Mutating a nanobody against rat acyl-CoA-binding protein

The target is acyl-CoA-binding protein from Rattus norvegicus.

Target sequence: SQADFDKAAEEVKRLKTQPTDEEMLFIYSHFKQATVGDVNTDRPGLLDLKGKAKWDSWNKLKGTSKENAMKTYVEKVEELKKKYGI

Starting nanobody, numbered sequentially rather than by an antibody scheme: EVQLLESGGGEVQPGGSLRLSCAASGFSLSGNDISWYRQAPGKQREWVSTINYDDKLEYAESVKGRFTISRDNAKNTLYLQMSSLRAEDTAVYYCAKLRFFYDDDDGPNDFYWGQGTLVTVKP

Predicted starting complex, target first:
């Protein structure tokens, strides 16, 4: 639900240990897919390492419904809470 | 805290080879992107190569075909195998780790940098 999604977004900021880049990009991409939908910007240039990584992870979710992205986001945040503590 | 320690630099003849190492502590290379940068005297620091968390390899055009990035997750160490070295490769080489945030809130573009290791390709 939207309420579950909003709660998860607040809780992920309180993890006691920073997740790996893979986990962070998973969270970022599903957040974007859930809130915006399919990628709607151009891929950043090669020298923009952060932007390129974020765009690539979001682009992989193209076609995923906002509802499914939201569900997956909530599930992943719960997983990270158990793994890293809150 | 994240720490990066480069080693393996030295003097080499043109056409020679060197292998650089970067020992990481405070985080695991497994699941994380990590990069090499270099800075030649009087020039700005430039990107050389990145190994992504999923082992996708990326190279600057100037080093493609001559440099190979790799890592050993068991030793938590990043490598740069350099071959066919040229005078223009003379630089201090740095390993670097970017930070990612949870959403579009891009904080400062933070890098964790090592102290660097000097590579000199003799004329």
């Amino acid at each position: 639900s939207q309420a579950d999604f909003d709660k998860a977004a607040e809780e992920v900021k309180r993890l006691k240990t920073q997740p790996t880049d893979e986990e962070m990009l998973f969270i970022y991409s599903h957040f974007k897919q859930a809130t915006v939908g399919d990628v709607n910007t151009d891929r950043p240039g090669l020298l923009d390492l952060k932007g390129k990584a974020k765009w690539d992870s979001w682009n992989k979710l193209k076609g995923t419904s906002k509802e499914n992205a939201m569900k997956t986001y909530v599930e992943k945040v719960e997983e990270l809470k158990k793994k890293y503590g809150i | 805290e994240v720490q990066l320690l480069e080693s393996g630099g030295g003097e080499v003849q043109p056409g020679g080879s060197l292998r650089l190492s970067c020992a990481a502590s405070g985080f695991s290379l497994s699941g994380n992107d990590i990069s090499w940068y270099r800075q030649a005297p009087g020039k700005q620091r430039e990107w050389v190569s990145t190994i992504n968390y999923d082992d996708k390899l990326e190279y600057a055009e100037s080093v493609k075909g001559r440099f190979t990035i790799s890592r050993d997750n068991a030793k938590n160490t990043l490598y740069l195998q350099m071959s066919s070295l040229r005078a223009e490769d003379t630089a201090v080489y740095y390993c670097a780790k970017l930070r990612f945030f949870y959403d579009d809130d891009d904080g400062p573009n933070d890098f964790y940098w090592g102290q660097g290791t000097l590579v000199t390709v003799k004329p």

All structures and binding changes described here are computational predictions, not experimental observations.

The first candidate carries F101S in CDR3 and is predicted to bind about as well as the starting design. The binder's Phe101 only grazes target Met24, Tyr28 and Lys50, and serine still grazes Met24, so the ring probably contributes little. Nearby contacts shift: binder Asp103 gains a salt bridge to target Lys13, while binder Tyr102 loses its hydrogen bond to the backbone of target Val12. The starting design is retained.

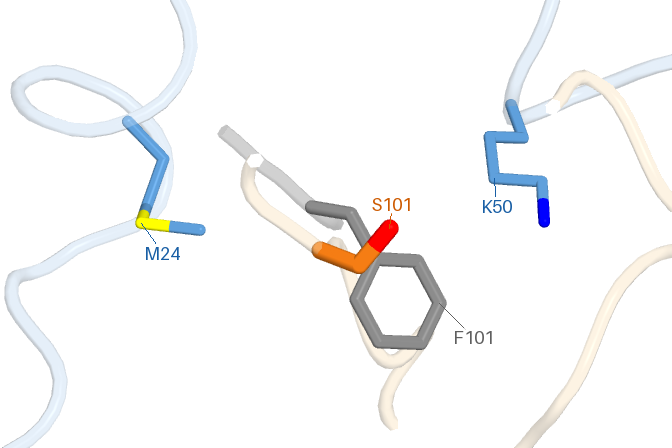
F101S beside target Met24 and Lys50, with the old side chain in gray, the new one in orange and target residues in blue. Here and below, any dashes link polar atoms that lie close in one sampled model; the text follows the consensus of the predictions, so the two can differ.

The combination D33I/Y102F/P108V is computed to be favorable. In CDR1, Asp33 places a negative charge near target Asp21; isoleucine removes that likely repulsion, keeps the backbone hydrogen bond and rests against the same residue. In CDR3, Phe102 gives up the tyrosine's hydrogen bond but adds target Ile27 to its contacts with Val12, Lys13, Pro19 and Met24, a largely nonpolar patch. Binder Val108 gains a backbone hydrogen bond to target Lys50, and binder Asp104 moves its salt bridge from target Lys32 to Lys50. No single mutation can be credited, and all three pass into the best design so far.

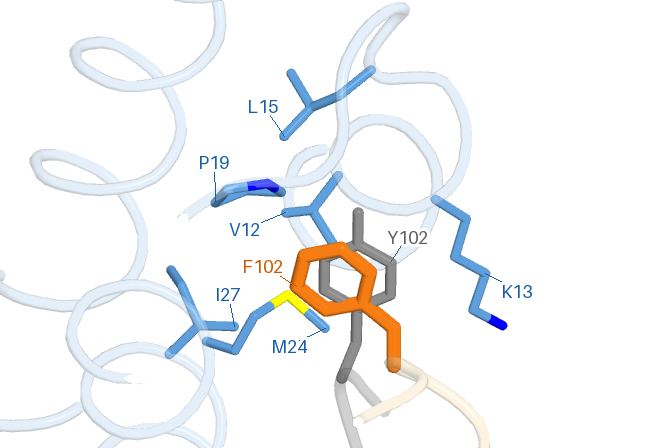
Y102F among target Val12, Lys13, Leu15, Pro19, Met24 and Ile27.

Adding F100L/D106S/N109D in CDR3 leaves predicted affinity essentially unchanged. Leu100 preserves the phenylalanine's packing against target Asp21, Met24, Leu25, Lys50 and Lys54, missing only Ala53. Neither Ser106 nor Asp109 holds a lasting contact, so the hydrogen bonds from Asn109 to the target backbone at Leu47, Leu49 and Lys50 disappear. A new salt bridge between binder Asp104 and target Lys54 may partly compensate. The mutations are not kept.

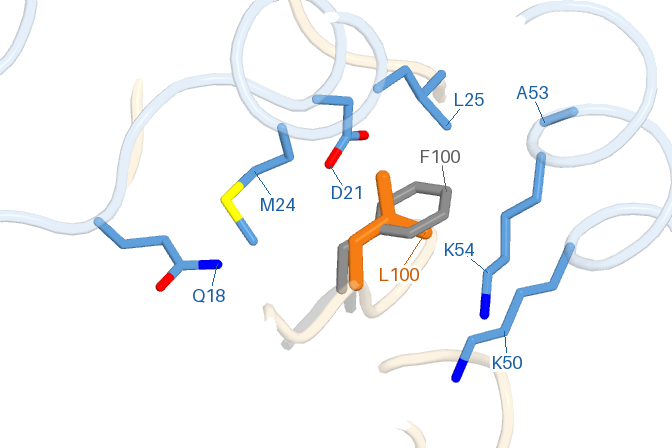
F100L with target Gln18, Asp21, Met24, Leu25, Lys50, Ala53 and Lys54.

The candidate S30H/G31H/D106E is probably inferior by the score. In CDR1, Gly31 makes backbone-to-backbone hydrogen bonds with target Asp21 and Glu22. His31 bonds to Glu22 and leans on target Thr20 but loses the Asp21 link, while His30 finds no stable partner. In CDR3, Glu106 gains a salt bridge to target Lys54. The disturbed backbone pairing may outweigh these gains, though the mutations are not tested separately, and none is adopted.

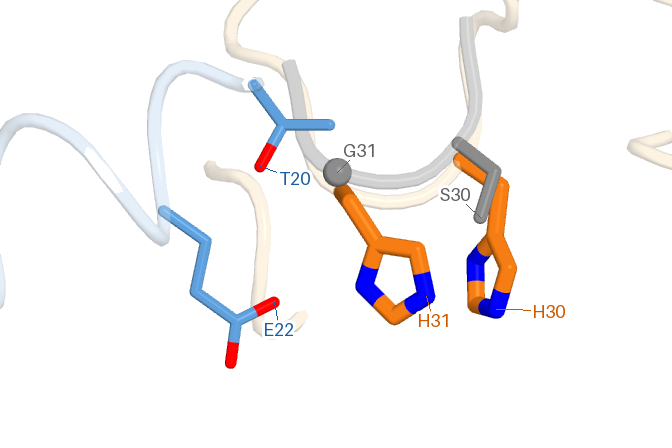
S30H and G31H near target Thr20 and Glu22.

With I33K in CDR1, predicted affinity is far lower. Ile33 lies against target Asp21 and hydrogen-bonds to it through the backbone. Lysine might seem a natural partner for that acid, but no reliable bound arrangement emerges, so contacts cannot explain the loss. Possibly a long charged chain fits poorly here, where binder Lys97 already pairs with Asp21. Isoleucine stays.

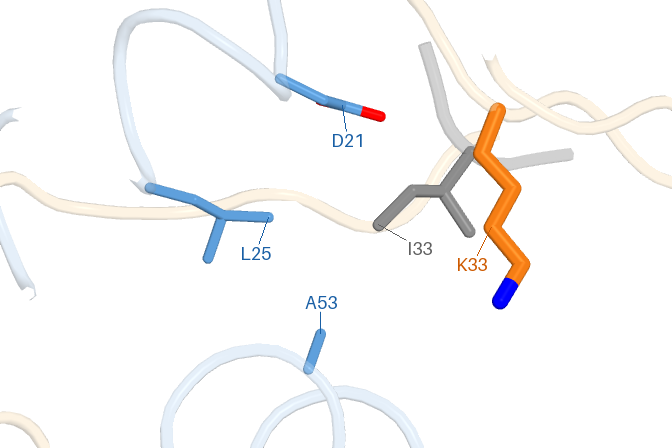
I33K with target Asp21, Leu25 and Ala53.

The CDR3 mutation G107N is predicted to bind slightly better. Glycine and asparagine both merely brush target Asp48, so the contacts offer no reason for the small gain. Asn107 joins the best design so far.

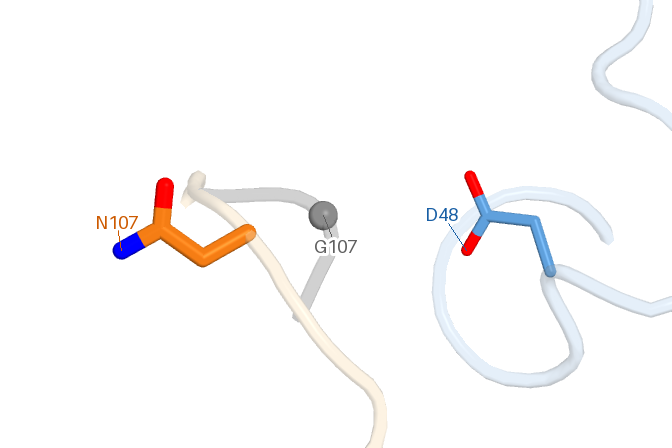
G107N next to target Asp48.

At the neighboring position, V108E is computed to be neutral. In this background valine makes only glancing contact with target Lys50, and glutamate does no more despite its complementary charge. Binder Asp104 trades its salt bridge with target Lys50 for one with Lys32, which may be a roughly even exchange. Val108 is retained.

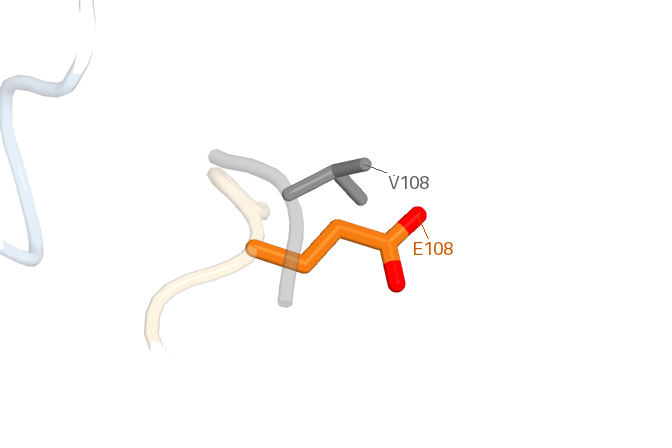
V108E, with no target residue near enough to be drawn.

The candidate bearing N107F is predicted to bind worse. Where asparagine hardly reaches the target, the ring lies against target Tyr28, Lys50 and Lys54. Elsewhere, however, binder Trp47 loses its packing with target Leu46, binder Phe100 leaves target Ala53, and binder Asp104 loses its salt bridge to Lys50. The bulky ring seems to gain its contacts at the expense of more useful ones, and Asn107 stays.

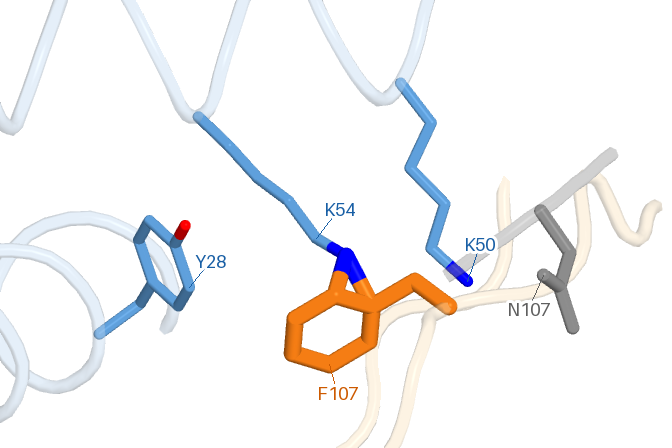
N107F with target Tyr28, Lys50 and Lys54, the old binder superimposed on the new pose.

Taken alone, F100L is level by the score with the best design so far. Leucine keeps the backbone hydrogen bond to target Gln18 and the packing against Asp21, Met24, Leu25 and Lys50, but not Ala53 or Lys54. Together with the earlier leucine candidate, this suggests that hydrophobic bulk matters more here than aromaticity. Phe100 remains.

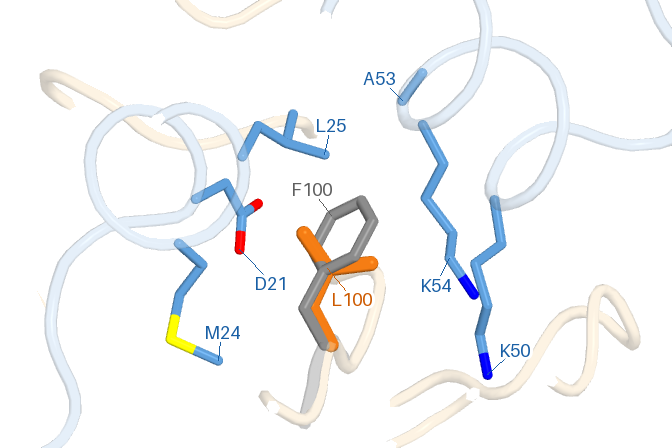
F100L against target Asp21, Met24, Leu25, Lys50, Ala53 and Lys54.

For F102W in CDR3, predicted affinity is higher. Tryptophan touches the same target residues as phenylalanine: Val12, Lys13, Pro19, Met24 and Ile27. With no new partner to explain the gain, a reasonable inference is that the larger ring covers this nonpolar patch more fully. Trp102 is carried into the best design so far.

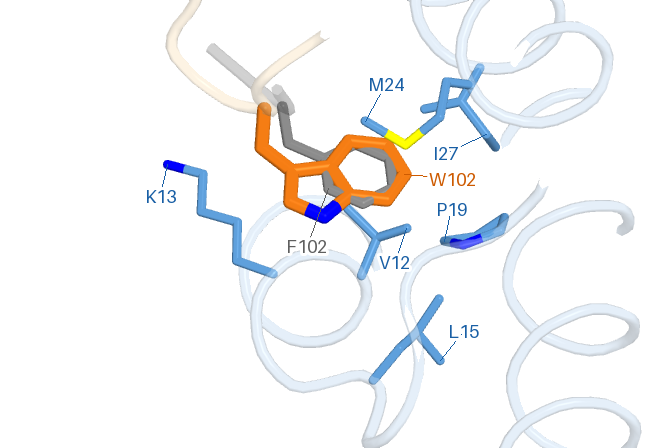
F102W among target Val12, Lys13, Leu15, Pro19, Met24 and Ile27.

The combination G31N/N32Q/Y53K, spanning CDR1 and CDR2, is computed to be strongly unfavorable. Beforehand, binder Gly31 pairs with the backbone of target Asp21 and Glu22, binder Asn32 sits on target Thr20 and Asp21 and bonds to the latter's backbone, and binder Tyr53 covers target Glu22 and Leu25. The mutant cannot be placed on the target with confidence. It may disrupt a close fit around the start of this target helix, but the blame cannot be apportioned. All three mutations are dropped.

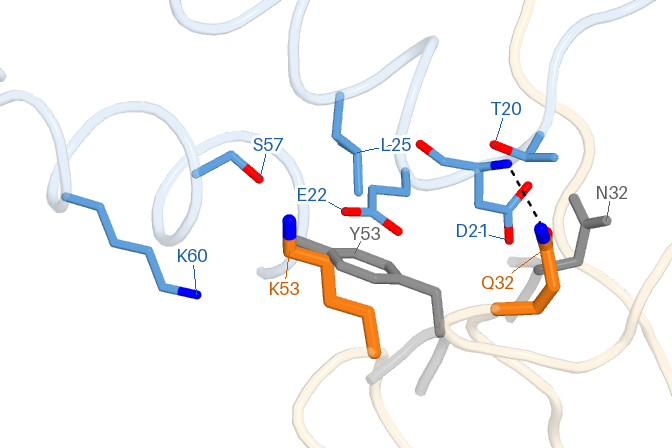
N32Q and Y53K with target Thr20, Asp21, Glu22, Leu25, Ser57 and Lys60.

Back in CDR3, W102I is inferior by the score. Isoleucine still meets target Val12, Lys13 and Met24 but no longer reaches Pro19 or Ile27, and binder Arg99 loses its backbone hydrogen bond to target Lys50. Hydrophobicity alone appears insufficient, as a broad ring spans this patch better than a short branched chain. Trp102 is kept.

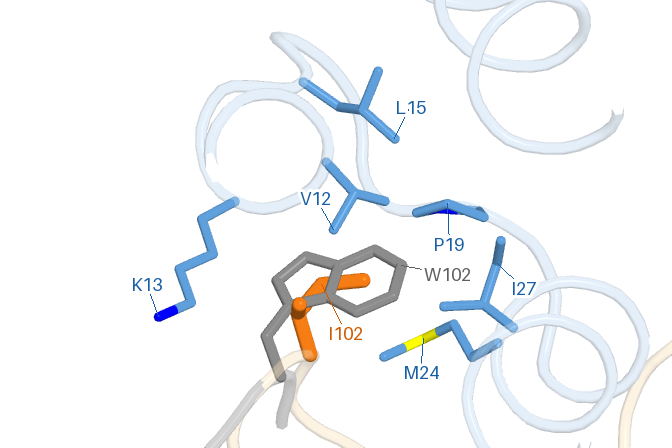
W102I among target Val12, Lys13, Leu15, Pro19, Met24 and Ile27.

The mutation D104Y, further along the loop, lowers predicted affinity. Asp104 rests against target Lys50 and forms a salt bridge with it. Tyrosine instead contacts target Tyr28 and Phe31 and makes a backbone hydrogen bond to Lys54. Although binder Asp106 takes over the pairing with Lys50, binder Asn109 loses its bonds to the backbone of target Leu47 and Leu49. The aromatic contacts apparently do not repay this rearrangement, and Asp104 stays.

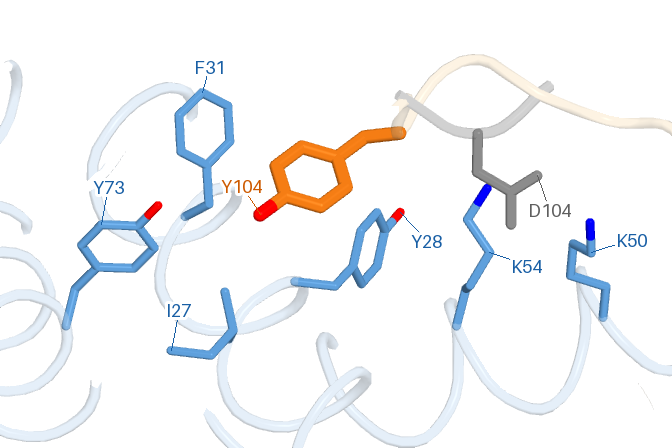
D104Y with target Ile27, Tyr28, Phe31, Lys50, Lys54 and Tyr73.

The CDR3 candidate F100Y/W102I/D103E is predicted to bind far worse. Binder positions 100 and 102 both lose their packing, leaving Tyr100 with a backbone hydrogen bond to target Lys50 and Ile102 with one to target Lys54. Glu103 touches target Phe31 in place of the aspartate's salt bridge to Lys13. The loop appears to have slipped from its site. W102I is unfavorable alone, but the larger loss cannot be assigned to any one mutation, and the candidate is set aside.

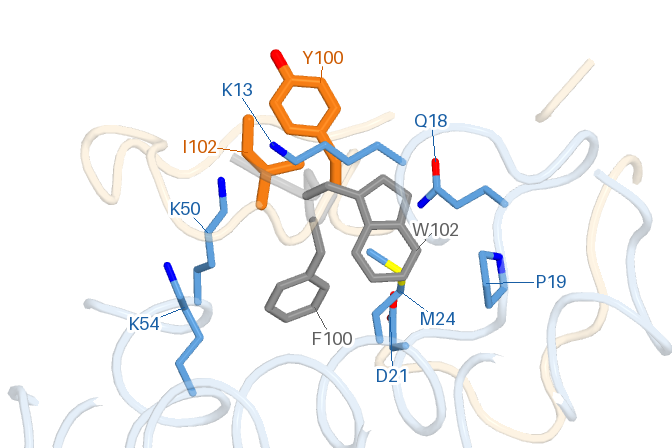
F100Y and W102I with target Lys13, Gln18, Pro19, Asp21, Met24, Lys50 and Lys54.

The best design overall carries D33I/Y102W/G107N/P108V. It has a confidently modelled interface and is predicted to bind far better than the starting nanobody.

Final sequence: EVQLLESGGGEVQPGGSLRLSCAASGFSLSGNIISWYRQAPGKQREWVSTINYDDKLEYAESVKGRFTISRDNAKNTLYLQMSSLRAEDTAVYYCAKLRFFWDDDDNVNDFYWGQGTLVTVKP

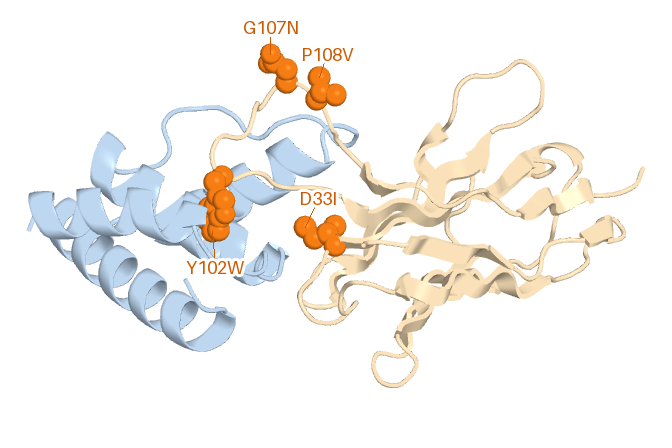
The final complex, with the target in pale blue, the binder in pale orange and side chains that differ from the start as orange spheres.

Against this target, the predictions favor hydrophobic anchors in CDR3. Position 102 does best with a large aromatic side chain, tryptophan among those tried, over target Val12, Lys13, Pro19, Met24 and Ile27. Position 100 accepts phenylalanine or leucine against target Met24 and Leu25. Around them, the favored design keeps Asp103 and Asp104 paired with target Lys13 and Lys50, Asn109 bonded to the target backbone, and framework Tyr37 and Trp47 against target Leu49. Near target Asp21 and Glu22, it has isoleucine at binder position 33 and retains Gly31, Asn32 and Tyr53. Binder positions 101 and 108 tolerate the polar replacements tried. The predictions disfavor lysine at 33, isoleucine at 102, changing 31, 32 and 53 together, and aromatic rings at 104 or 107, where new contacts come with the loss of established ones.